The target was YcgL domain-containing protein CMD83_09455, from Gammaproteobacteria.

Target sequence: MSPIVCNVFKGNRKADTYLYVDKREGIARVPPELLGLMGELELALTFVLTPDRTLAREDPAVVVANIETTGYHLQLPPVDEQGQPDR

Starting minibinder: NIKRLVTDKRKIKREALKYARAFFYFYFGYPKDSNVSMEVKGDRAIIDVDGDIWAGPLSAITFLEDDYGDFELVFDLAGPELVKRNPLRNQ

Backbone model:
């Protein structure tokens, strides 16, 4: 259960969408199609991630598992269940 | 672990603000456009986020210079703690 030094990227083509990767590996295992959909990446934050560390909008254990098994975790915009029917 | 700690308090303040807003957005759920300011007092950082006052030791905020001259702010496990909540801010 080793900590991950995590880079969080945002892309200029997808609002409120964030890509979490292990800083050491970078985006090597991120599918090129996904990188294309996100556009140009900008570093939003570098932080130490563990399964126990609180994140406001994601389950940290899931983020760790995805980074370890798949090479990245994708945070999508929140699903609005409050009845905001804007299409 | 002691490769290149930055100890200049004014430099720490200036560089840490670049990343502090993102940290509070991702860790504590503050808005992306929060007003963030920081003051260093001794070995502590005092951080104002939309009027909420947070504090922590500087050692909880790792500030390293990499091989390219860029600075990296890495919040460790001990992160800052909320000291005072802004009474005018909605929860």

Every structure and binding effect described here was computed rather than measured.

The first variant, F26M, changed a phenylalanine in the binder's first helix that lay against target V8, Y18 and L45 and shared a backbone hydrogen bond with A56. It came out behind the starting design in the prediction. The new binder could not be placed reliably on the target, suggesting that flexible methionine was a poor substitute for a flat ring on this hydrophobic patch.

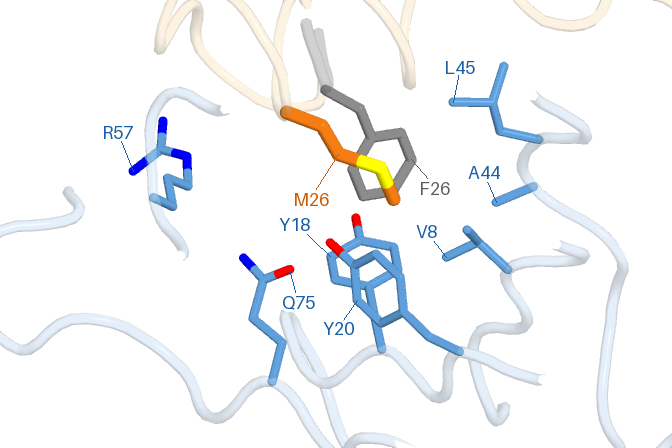
F26M near target V8, Y18 and L45, with the old side chain in gray, the new one in orange and target residues in blue. Here and below, any dashes link polar atoms that lie close in one sampled model; the text counts only contacts that most of the models share.

F75E put a charge on the binder's fifth strand, where phenylalanine had grazed target T46, V48 and R53. The prediction hardly moved, and the starting design remained the incumbent, the best so far. Glutamate found no lasting partner, but the ring had probably contributed little in this pose.

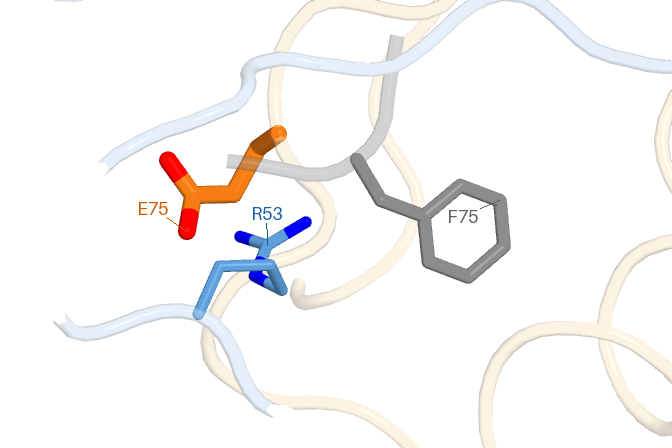
F75E beside target R53.

On the same strand, L73F enlarged a leucine that only brushed target T46. The variant was computed to be about level with the incumbent and was set aside. Phenylalanine made the same marginal contact, so its extra surface apparently went unused.

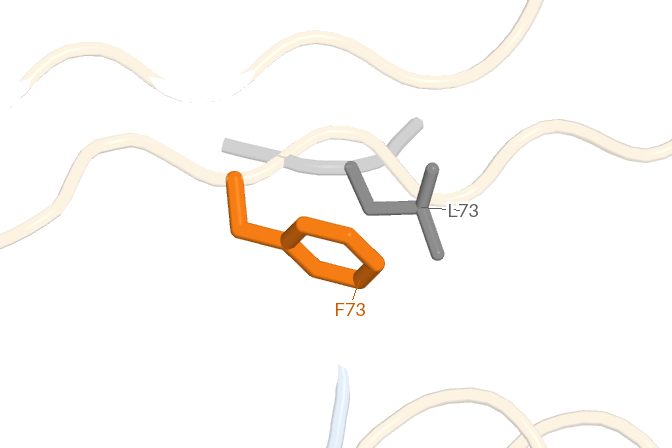
L73F, with no target residue near enough to be drawn.

K32H replaced a binder loop lysine that formed a salt bridge with target D16. The swap was neutral in the prediction and was not kept. Histidine hydrogen-bonded to target D16 and Y18, which may have compensated for the lost charge pair.

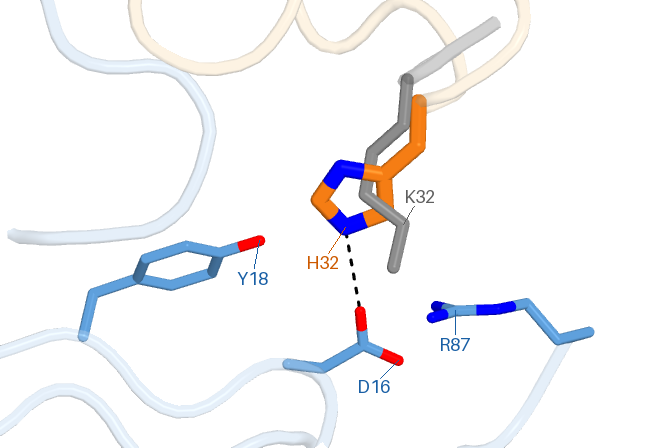
K32H with target D16, Y18 and R87.

Back in the first helix, Y25W altered a tyrosine that rested against target Y18 and R57 and made a backbone hydrogen bond to R57. This was computed to be unfavorable. No dependable bound structure emerged, though the larger indole may have fitted poorly against those neighbors.

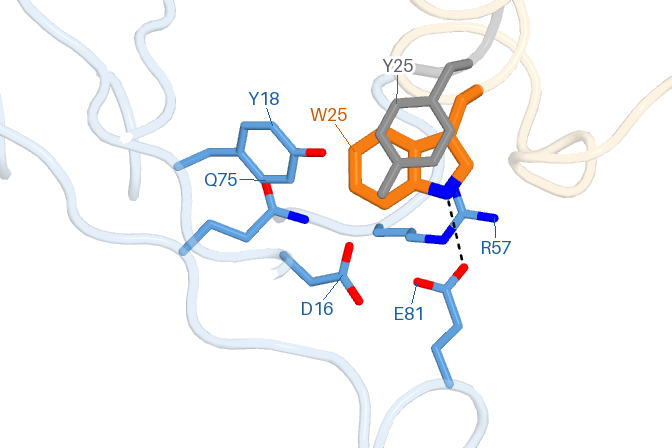
Y25W among target D16, Y18 and R57.

Y25S took the same position in the opposite direction, removing the ring that met target Y18 and R57. The prediction put it behind the incumbent. Its placement was also uncertain, and the two swaps together suggested that this site suited a ring of about tyrosine's size.

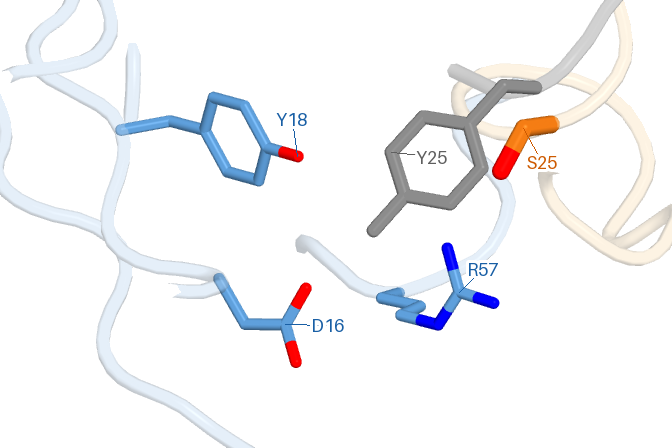
Y25S with target D16, Y18 and R57.

L77I changed the branching of a binder loop leucine that leaned on target R53. The computed result was essentially a tie. A backbone hydrogen bond to R53 replaced the side-chain contact, perhaps an even trade.

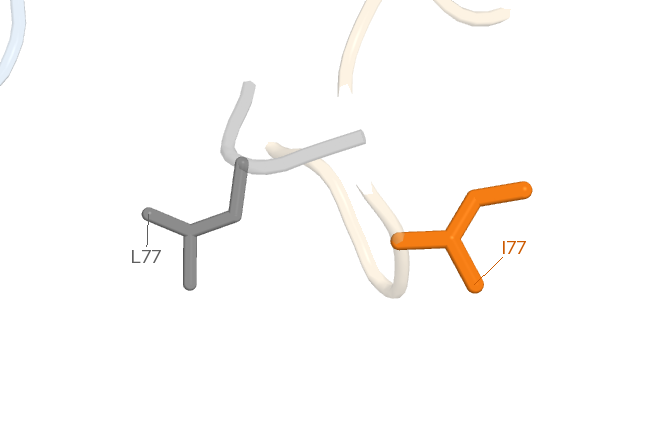
L77I, with the old binder laid onto the new pose and no target residue close enough to show.

L77R exchanged that leucine beside target R53 for a long, positively charged side chain. It came out neither ahead nor behind in the prediction. Arginine formed a salt bridge with target D52 and a backbone hydrogen bond to R53, but surface charge pairs compete with water, which could explain the lack of gain.

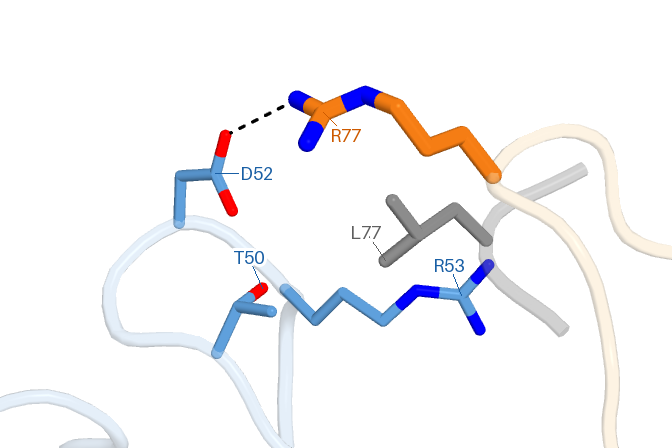
L77R near target T50, D52 and R53.

With L77E, the leucine contacting target R53 became negatively charged. Predicted binding was again about unchanged, so leucine stayed. Glutamate only skimmed R53 despite their opposite charges, and side-chain identity seemed to matter little here.

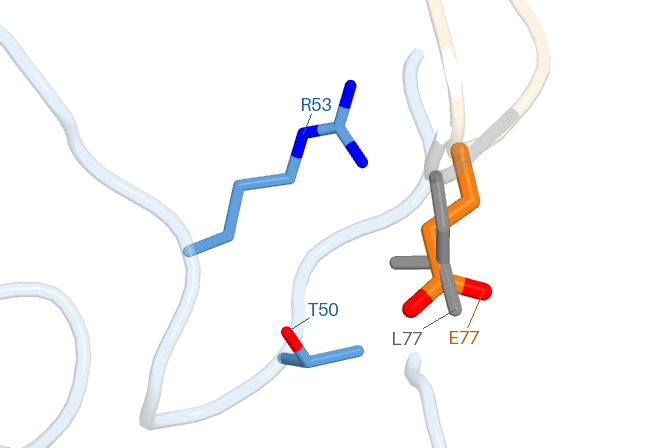
L77E near target T50 and R53.

E72K reversed the charge of a fifth-strand glutamate that was salt-bridged to target K23. The swap made no appreciable computed difference and was dropped. Lysine lightly touched target K23, L43 and T46, while binder L77 gained a backbone hydrogen bond to target R53. The bridge may have been worth little, or the new bond may have offset its loss.

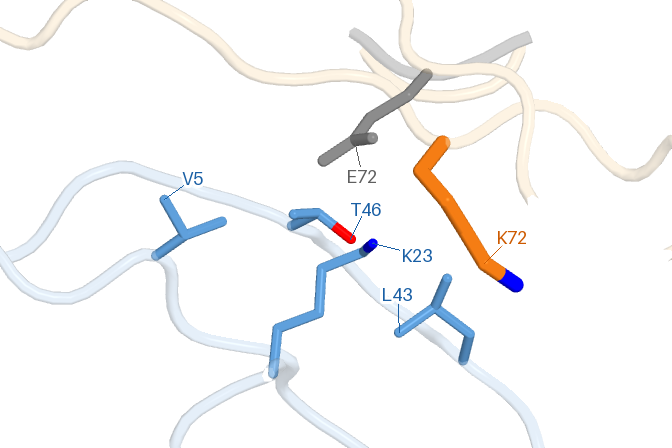
E72K with target K23, L43 and T46.

L73V shortened the strand leucine that brushed target T46. It came out ahead in the prediction and became the incumbent. Valine itself still made little contact with T46, but binder Y19 now met target A44, binder V74 lay against T46, and binder F75 formed a backbone-to-backbone hydrogen bond with T46. Valine's preference for strands may have helped this segment line up with the target's strand.

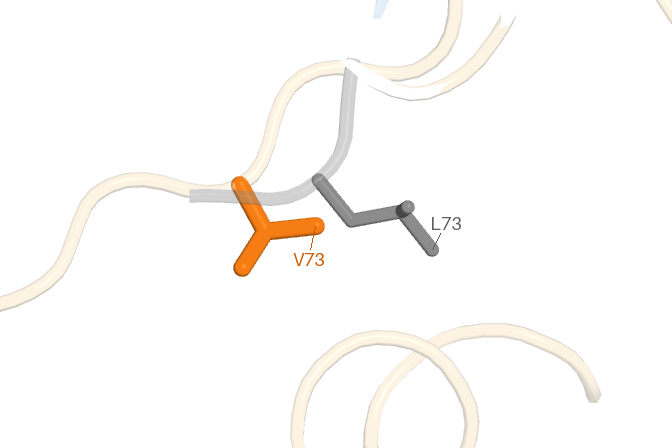
L73V, with no target residue within drawing distance.

On that background, Y27I replaced a first-helix tyrosine that sat against target F47. The swap was computed to be strongly favorable and was carried forward. Isoleucine kept the F47 contact, and binder D76 gained a backbone hydrogen bond to target R53. A more compact hydrophobic side chain plausibly let the nearby loop settle closer, although the contacts alone did not explain so large a gain.

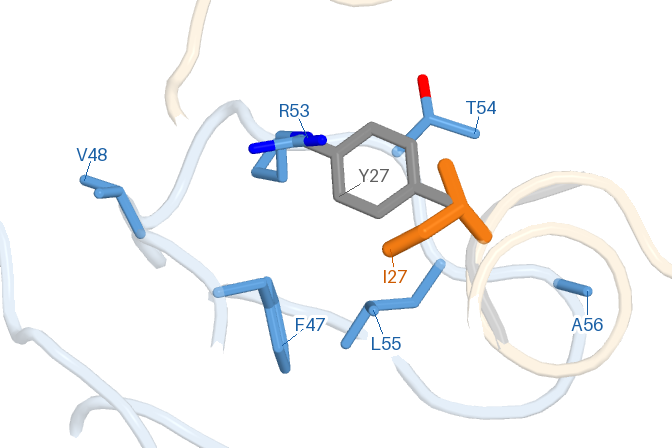
Y27I surrounded by target F47, V48, R53 and L55.

Y19I made the same substitution earlier in the helix, where tyrosine covered target A44 and L45. This variant fell far behind the incumbent in the prediction. Isoleucine lost A44 and scarcely reached L45, although binder F26 picked up a contact with A44. Position 19 apparently needed the ring's reach and breadth.

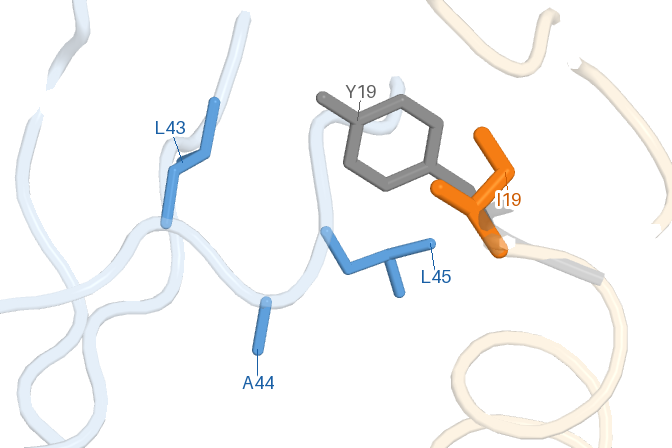
Y19I next to target L43, A44 and L45.

V74I added one carbon to a strand valine in contact with target T46. The prediction placed it ahead, making it the new incumbent. Isoleucine retained T46 and also reached target V5, while binder F75 gained a backbone hydrogen bond to target R53. The likely benefit was more hydrophobic coverage with the same strand-friendly branching.

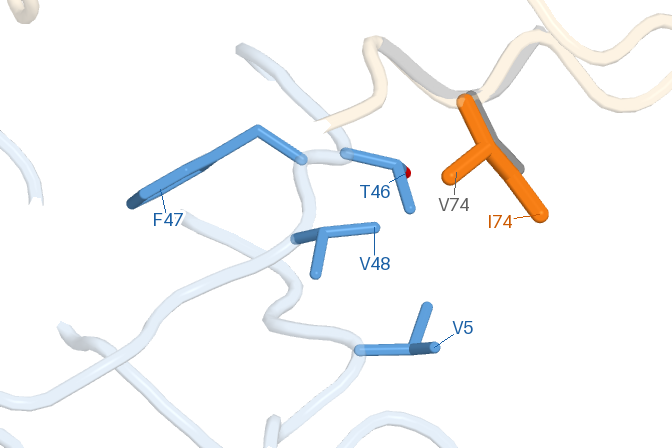
V74I with target V5, T46, F47 and V48.

F63V trimmed a phenylalanine on the binder's fourth strand that had no persistent contact with the target. It was computed to be favorable and was kept. Valine made no such contact either, though binder E72 now nestled against target K23. The effect was presumably indirect, and the contacts left its cause unclear.

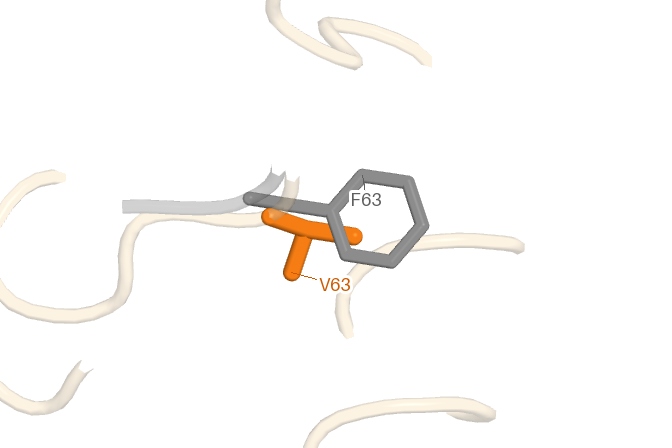
F63V, with no target residue close enough to appear.

V73W placed a tryptophan where the incumbent's valine lightly touched target T46. The computed effect was strongly unfavorable. Tryptophan pressed against target L45 and T46, and binder A22 and I74 gained contacts with target L45 and F47, respectively. However, binder Y19 lost target A44 and L45, and binder D76 lost target V48. Phenylalanine had been tolerated here earlier, but the larger indole probably displaced more useful contacts.

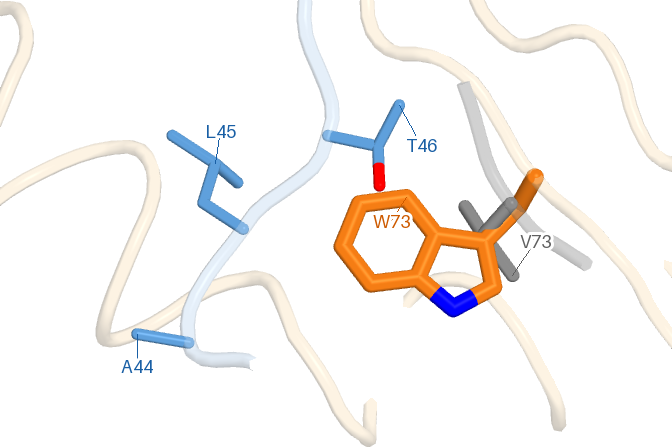
V73W beside target A44, L45 and T46.

The best design overall was Y27I/F63V/L73V/V74I, which came out far ahead of the start in the prediction and had a confidently modelled interface.

Final sequence: NIKRLVTDKRKIKREALKYARAFFYFIFGYPKDSNVSMEVKGDRAIIDVDGDIWAGPLSAITVLEDDYGDFEVIFDLAGPELVKRNPLRNQ

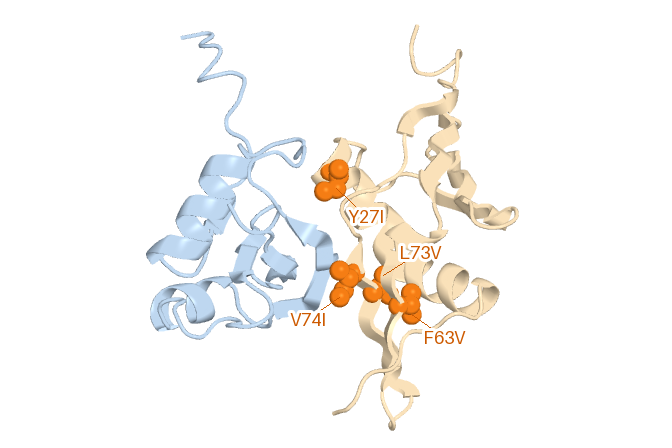
The final complex, with the target in pale blue, the binder in pale orange and side chains that differ from the start as orange spheres.

Against this target, the predictions favored a helix presenting aromatic rings at particular positions: binder Y19 over target A44 and L45, binder Y25 against target Y18 and R57, and binder F26 on target V8, Y18, A44 and L45. At binder position 27, facing target F47, they strongly preferred isoleucine to tyrosine.

They also favored a binder strand paired with the target's, with branched V73 and I74 leading into F75, whose backbone hydrogen-bonded to target T46 and V48. Away from the interface, valine was preferred to phenylalanine at binder position 63. Swaps at binder 32, 72, 75 and 77 were neutral, even those that made or broke salt bridges, but all were tested in the starting design, before F75 and L77 had their fuller contacts. The changes the predictions argued against were removing the ring at binder 19, 25 or 26 and putting tryptophan at 25 or 73.